# Side-chain substitutions in a minibinder against a Planctomycetaceae ABC transporter

The starting design is an 86-residue helical minibinder that lies against its target through helices 1, 3 and 4. The target is an ABC transporter ATP-binding/permease protein from Planctomycetaceae, possibly a single domain of it. All structures and outcomes here are computed predictions, and none has been measured.

Target: MKIHLISDHPDLPDIEVSVDELPVVLGRSNGCDLRILDPMLSRQQCELTFHNNAVRVRDLESTNGTIVNSAQVNEAPLYPGDIITIGMANYVVSYYDDERQEDFEESYFSENSI

Starting design: GEAERQAKIKSLRKILVKLYNILEEQFKYHPGKYADVAPKFSKETFKKLNDETILEFADDPNAPTNKVELIQKGGDIILARLAALQ

Here is the predicted structure of the unmutated complex.
Amino acid sequence: MKIHLISDHPDLPDIEVSVDELPVVLGRSNGCDLRILDPMLSRQQCELTFHNNAVRVRDLESTNGTIVNSAQVNEAPLYPGDIITIGMANYVVSYYDDERQEDFEESYFSENSI
Amino acid sequence: GEAERQAKIKSLRKILVKLYNILEEQFKYHPGKYADVAPKFSKETFKKLNDETILEFADDPNAPTNKVELIQKGGDIILARLAALQ
Repeated sequence: MKIHLISDHPDLPDIEVSVDELPVVLGRSNGCDLRILDPMLSRQQCELTFHNNAVRVRDLESTNGTIVNSAQVNEAPLYPGDIITIGMANYVVSYYDDERQEDFEESYFSENSI
Repeated sequence: GEAERQAKIKSLRKILVKLYNILEEQFKYHPGKYADVAPKFSKETFKKLNDETILEFADDPNAPTNKVELIQKGGDIILARLAALQ
């Protein structure tokens, strides 16, 4: 299973992490497990963990905070459809298996334009 | 023009295809909240409702242009239409 953070910012890529790789630290620093080149992101922004069949985010005393569904949080679960805001981007949370999503997308895009 | 409209539809389809997995996982993690709509959800029902939503966004000058807002609003529309199915 992977967590996918779908970015709303044109200059920032989506973030994908396997739950088997958790915990990971996200931040601007090259010492982070996931380095995000976002000038508004703290050097160490937040940590993602996997607990009770859900991904959790923990803020690492970031400058601008970690926001989940419009609320600044110390620690919170990230469920599918939630919005996490860090740095200059909003991200939609999605949990998925690569094979299942690729199979659906292949079927969906095999149709001509609508 | 029509070429611009078709390009917009293709862009929206690429973004909003992500709703299939998002909704499927929402139903899994919140089964009580979605109990009335989850049984109506299928690949075929989603494809139809998602493409209808895409066409409405393509023709609406006030539709969101932000990827996250599109996913949120598109999800709300699909859930409402699922609830309305018999």

Binder helices 1 and 3 flank a target helix bearing Phe104 and Tyr108. The far end of helix 1 reaches the target loop at Pro80, while helix 4 rests on the strands carrying target Ile6 and Val92. Each step modifies the best design so far, called the reference, and is compared with it.

## 1. Y29N

Binder Tyr29, in helix 1, hydrogen-bonds to target Asn53 and lies against Tyr79, Pro80 and Tyr95. Asparagine here brings a large predicted loss. It retains only the Pro80 contact, probably because a short amide cannot span the surface that the ring covers.

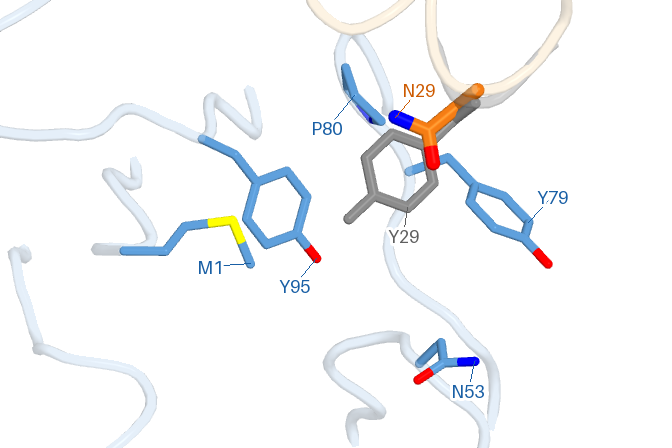
Y29N near target Asn53, Tyr79, Pro80 and Tyr95, with the old side chain gray, the new one orange and target residues blue. Each close-up shows one of several predicted models, with close polar atoms joined by dashes; the text counts only contacts that most of the models share.

## 2. K67E

Lys67 in binder helix 4 touches target Ile6, hydrogen-bonds to the Ser7 backbone and forms a salt bridge with Asp14. The variant ranks worse. Glutamate keeps only the Ile6 contact, and its negative charge is likely unwelcome near target Asp8 and Asp14.

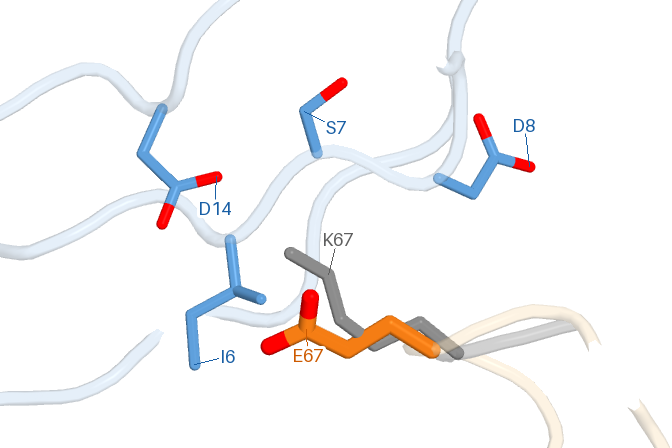
K67E with target Ile6, Ser7, Asp8 and Asp14.

## 3. R13K + I22V

In helix 1, binder Arg13 contacts target Tyr108 and Ile114 and hydrogen-bonds to the Tyr108 backbone, while Ile22 only grazes the region around Pro80 and Ser94. The pair is expected to make a much weaker binder. Lys13 exchanges target Tyr108 for Phe109, binder Asp51 loses its packing with Tyr108, and Val22 stays marginal. A looser hold on Tyr108 may contribute, but the substitutions are not tested separately.

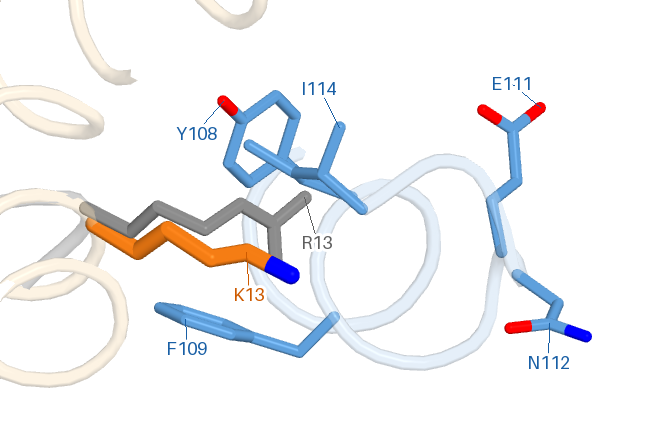
R13K with target Tyr108, Phe109 and Ile114.

## 4. N21P

Binder Asn21, in helix 1, hydrogen-bonds to target Ser94 and the Tyr95 backbone and touches Tyr96. With proline, the design is predicted to bind better and becomes the reference. Pro21 gives up those interactions and rests against target Gln101. The contacts do not explain the gain, though proline, which often bends helices, may alter how this one sits.

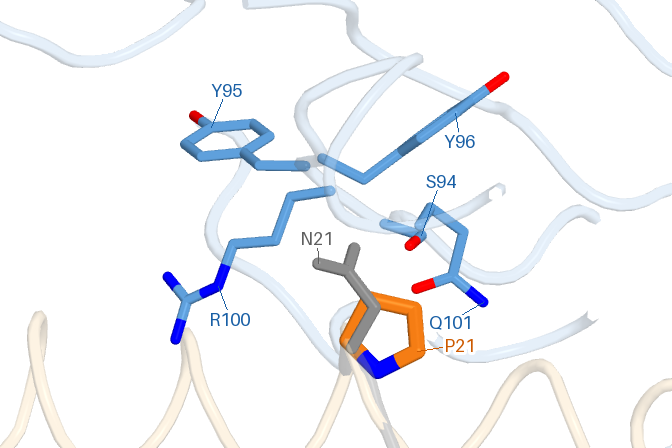
N21P with target Ser94, Tyr95, Tyr96 and Gln101.

## 5. Q72K

Gln72 in binder helix 4 leans on target Ile83. The prediction is essentially unchanged, and the substitution is not kept. Lysine makes the same contact, suggesting that the aliphatic stem matters more than the polar tip.

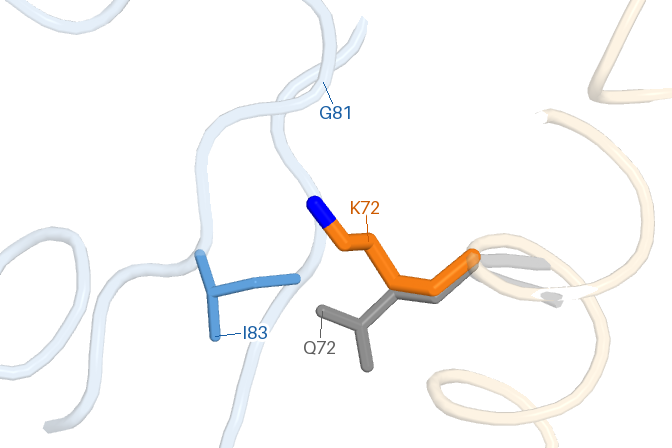
Q72K beside target Gly81 and Ile83.

## 6. V17R + Y20I

Binder Val17 nestles among target Phe104, Glu105, Tyr108 and Phe109, and Tyr20, one turn along helix 1, meets Phe104. This variant comes out far behind in the prediction. Ile20 still reaches Phe104, but Arg17 contacts only Phe109, and neighboring polar interactions disappear. A long, charged side chain probably fits this aromatic site poorly, although Y20I may share responsibility.

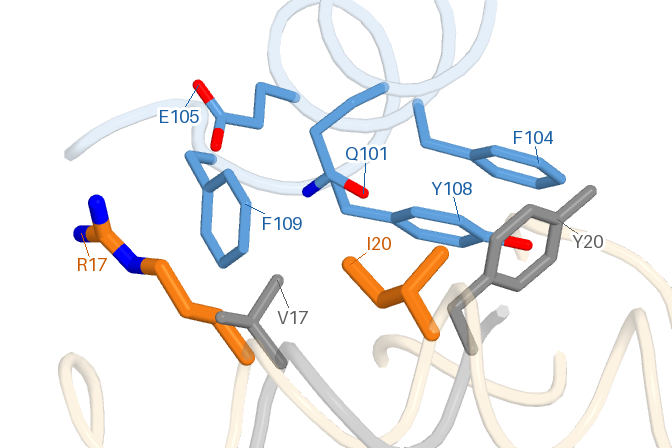
V17R + Y20I with target Phe104, Glu105, Tyr108 and Phe109.

## 7. P21M + V68I

Binder Pro21 touches target Gln101, and Val68 in helix 4 sits against Asp8, Tyr91 and Val92. Replacing both gives a predicted loss. Met21 shifts to target Tyr96 and Arg100, and Ile68 adds Ile83 and Asn90, while binder Ile71 leaves target Ile6. Either the removal of proline or crowding under helix 4 could be the cause.

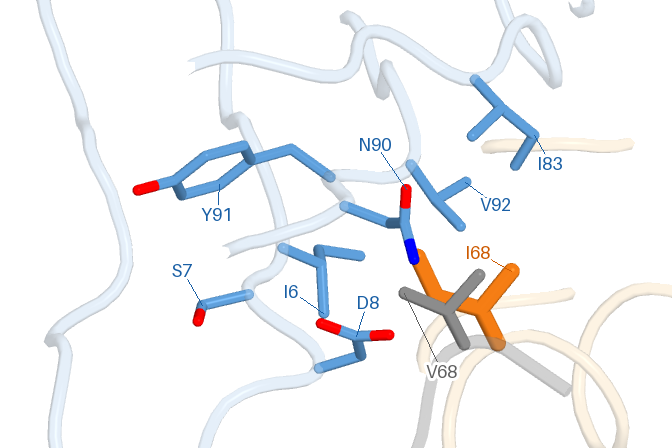
V68I with target Asp8, Ile83, Asn90, Tyr91 and Val92.

## 8. I54Y

In the reference, Ile54 of binder helix 3 contacts the target's terminal Ile114. The tyrosine variant is predicted to bind worse. Its ring merely brushes target Tyr108 and Asn112, and binder Arg13 and Asp51 both lose packing with Tyr108. The compact aliphatic side chain appears to suit Ile114 better.

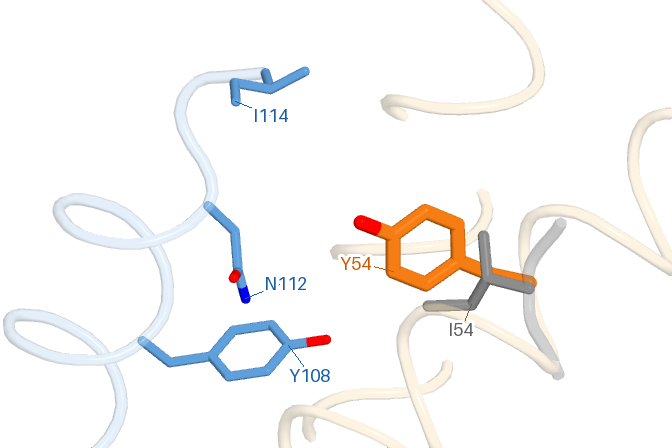
I54Y with target Tyr108, Asn112 and Ile114.

## 9. K47I

Binder Lys47, in helix 3, lies across target Phe104 and Tyr108, hydrogen-bonds to Ser107 and pairs with Glu111. Isoleucine ranks about level and is not adopted. It preserves both aromatic contacts without the polar ones, which suggests that nonpolar packing is this position's main contribution.

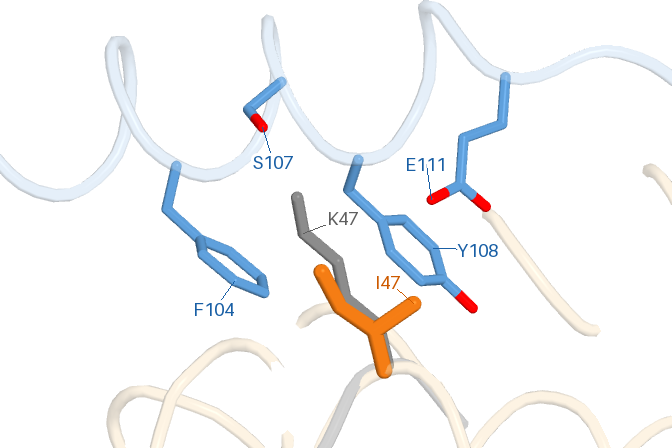
K47I with target Phe104, Ser107, Tyr108 and Glu111.

## 10. K47D + D51G

Lys47 is replaced again, together with binder Asp51, which hydrogen-bonds to target Tyr108 and contacts both that ring and Ile114. The predicted loss is large. Neither new residue holds a stable target contact, and binder Arg13 and Val17 lose interactions too. Stripping away the packing around Tyr108 is a likely cause, and glycine may also destabilize helix 3.

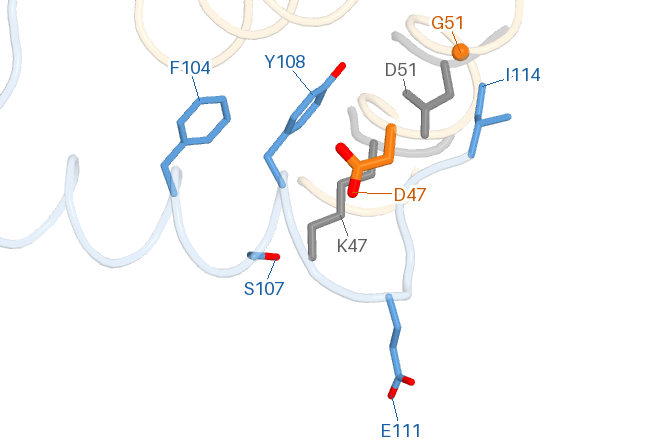
K47D + D51G with target Phe104, Ser107, Tyr108, Glu111 and Ile114.

## 11. Q26N + F46G

Binder Gln26 in helix 1 touches target Pro80 and hydrogen-bonds to its backbone, while Phe46 in helix 3 meets Phe104. The variant ranks far worse. Its placement on the target is too uncertain to assign contacts. Asparagine may fall short of Pro80 and glycine may leave a cavity, but neither explanation can be isolated.

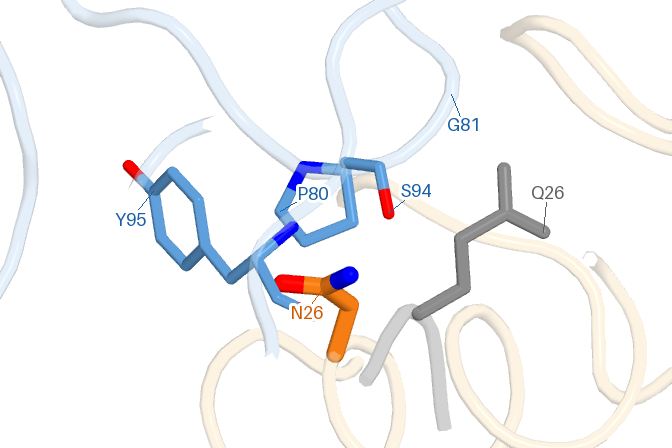
Q26N, with the variant overlaid on the reference pose, near target Pro80, Gly81, Ser94 and Tyr95.

## 12. L55P + I71F

Leu55 in binder helix 3 contacts target Ile114, and Ile71 in helix 4 contacts Ile6 and Val92. A much weaker binder is expected from this pair. Phe71 keeps the same partners, whereas Pro55 has no lasting contact and binder Lys47 loses target Phe104. Proline may distort helix 3, though the bulkier Phe71 could also shift the interface.

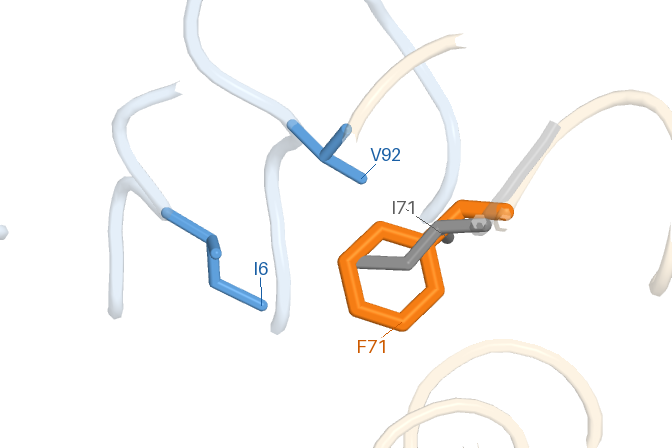
I71F against target Ile6 and Val92.

## 13. R13D + K67V

Binder Arg13 and Lys67 hydrogen-bond to the target backbone at Tyr108 and Ser7, respectively, and Lys67 also pairs with Asp14. The variant ties with the reference in the prediction and is not kept. Asp13 hydrogen-bonds to target Tyr108 and touches it and Phe109, while Val67 meets Asp8. Neither positive charge seems indispensable, although opposing effects could cancel. Unlike Lys13 in step 3, Asp13 stays engaged with Tyr108.

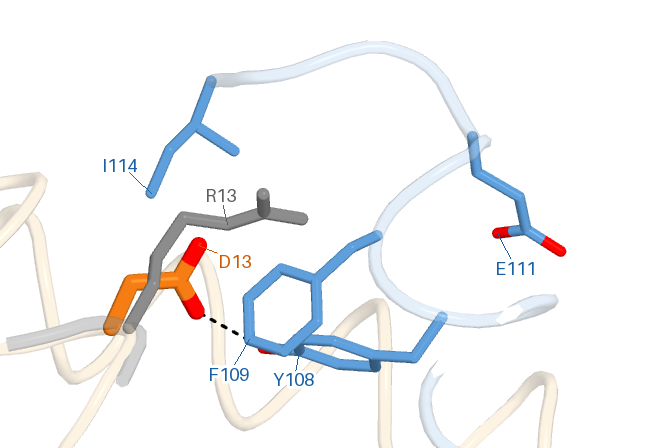
R13D with target Tyr108, Phe109 and Ile114.

## 14. F46Y + I54S

On binder helix 3, Phe46 contacts target Phe104 and Ile54 contacts Ile114. This combination comes out behind in the prediction. Tyr46 maintains its contact, but Ser54 finds no consistent partner. Losing the nonpolar contact at position 54 would agree with step 8, though an effect of the added tyrosine hydroxyl cannot be excluded.

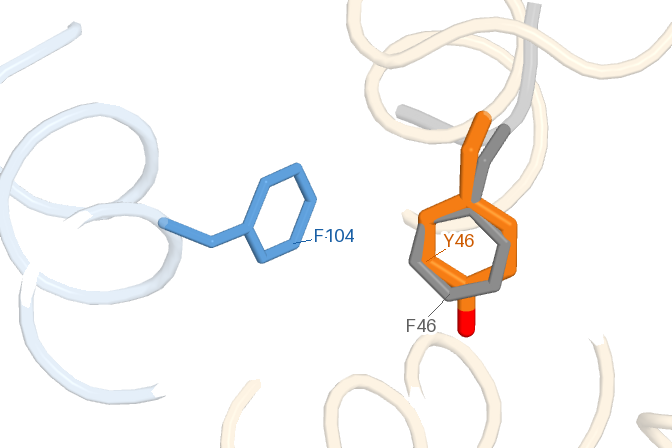
F46Y beside target Phe104.

## 15. I54K

Binder Ile54, the neighbor of target Ile114, now changes alone to lysine. The design ranks worse. Lys54 only skims target Asn112, and binder Arg13 gains contacts with that residue and Phe109. All replacements tried at position 54 forfeit the Ile114 contact, supporting a preference for an aliphatic residue.

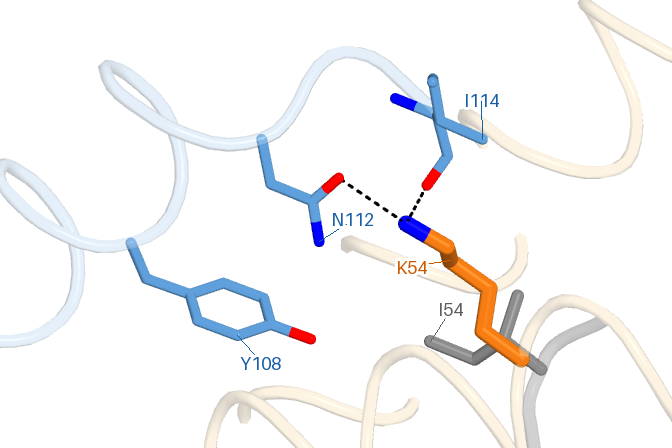
I54K with target Tyr108, Asn112 and Ile114.

## 16. V68Y

Binder Val68 sits between helix 4 and target Asp8, Tyr91 and Val92. Tyrosine is predicted to bind far worse. The ring additionally reaches target Ser7, Ile83 and Asn90, but hydrogen bonds from binder Asn66 to target Asp8 and binder Gln26 to target Pro80 vanish. Its bulk probably displaces the binder, so the extra contacts do not mean a better fit.

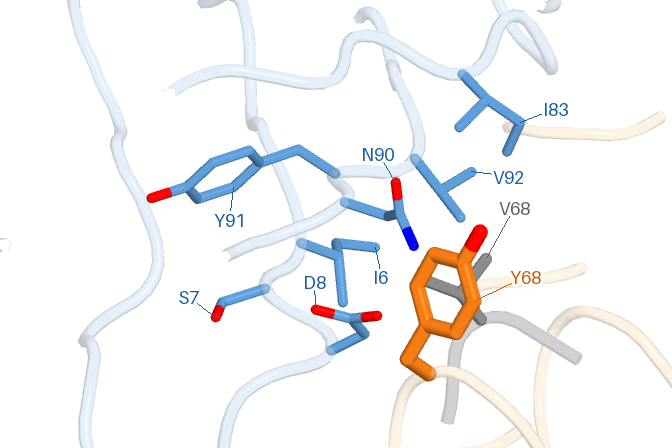
V68Y with target Ser7, Asp8, Ile83, Asn90, Tyr91 and Val92.

## 17. D51L

Binder Asp51 hydrogen-bonds to target Tyr108 and touches Ile114. Changing it to leucine produces a predicted loss. Leu51 keeps only Ile114, and the packing of binder Arg13 moves from target Tyr108 to Phe109. The carboxylate likely helps position the tyrosine, which neither leucine nor the glycine of step 10 can do.

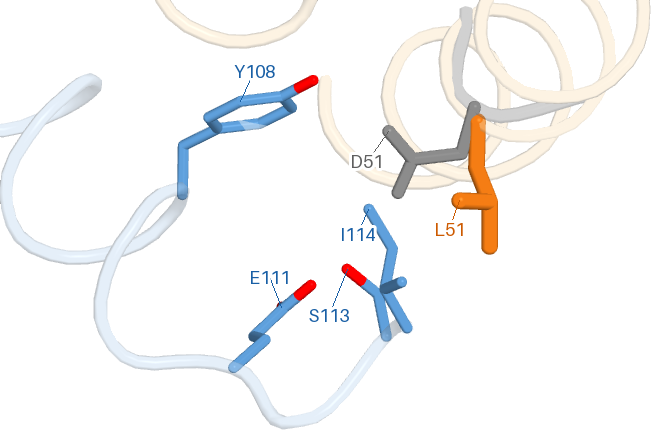
D51L with target Tyr108 and Ile114.

## 18. E25Q + K67R

Binder Glu25 in helix 1 lies against target Pro80 and Tyr95, while Lys67 engages Ile6, the Ser7 backbone and Asp14. The variant is expected to be a stronger binder and becomes the reference. Gln25 keeps its partners, Arg67 retains the hydrogen bond and salt bridge but not Ile6, and binder Tyr29 gains packing with target Asn53. Both substitutions make the binder less negative or preserve its positive charge, which may suit this acidic target, but neither can be credited alone.

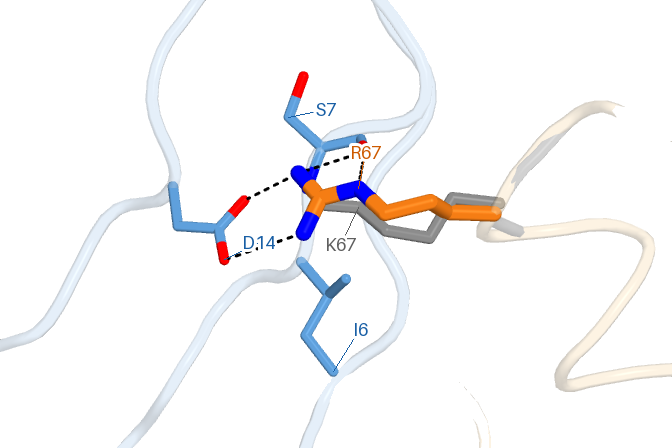
K67R with target Ile6, Ser7 and Asp14.

## The final design and what the target favors

The best design carries N21P + E25Q + K67R. It ranks far better than the start, and its interface is predicted with confidence.

Final design: GEAERQAKIKSLRKILVKLYPILEQQFKYHPGKYADVAPKFSKETFKKLNDETILEFADDPNAPTNRVELIQKGGDIILARLAALQ

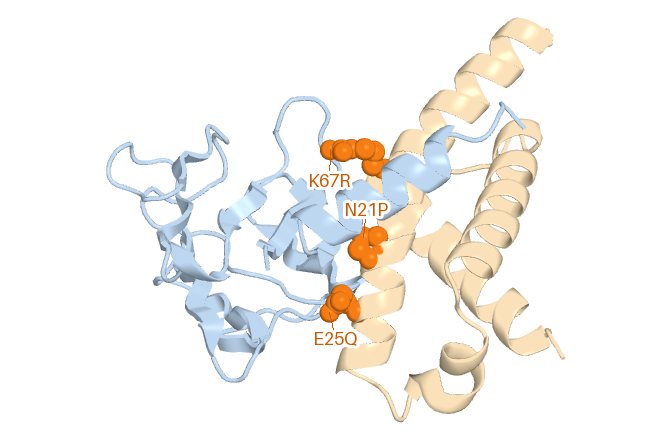
The final complex, with the target pale blue, the binder pale orange and side chains that differ from the start as orange spheres.

Around target Phe104, Tyr108 and Ile114, the predictions favor nonpolar packing supported by hydrogen bonds to Tyr108. Binder position 51 does best with aspartate and position 54 with isoleucine, while 47 accepts lysine or isoleucine. Paired substitutions suggest, less firmly, keeping Val17, Phe46, Leu55 and a residue at 13 that engages Tyr108.

At the target's Pro80 loop, the predictions favor the aromatic ring of binder Tyr29, with glutamines at 25 and 26 in the best design. Nearby, proline is preferred to asparagine at 21. Against the target's strands, they favor a small valine at binder position 68 and tolerate glutamine or lysine at 72. Position 67 carries arginine in the best design, although valine is tolerated alongside R13D.

The predictions argue against a negative charge at binder position 67, added bulk at 68, and polar or aromatic replacements at 54. Glycine or proline in helix 3 also appears only in designs that rank far worse.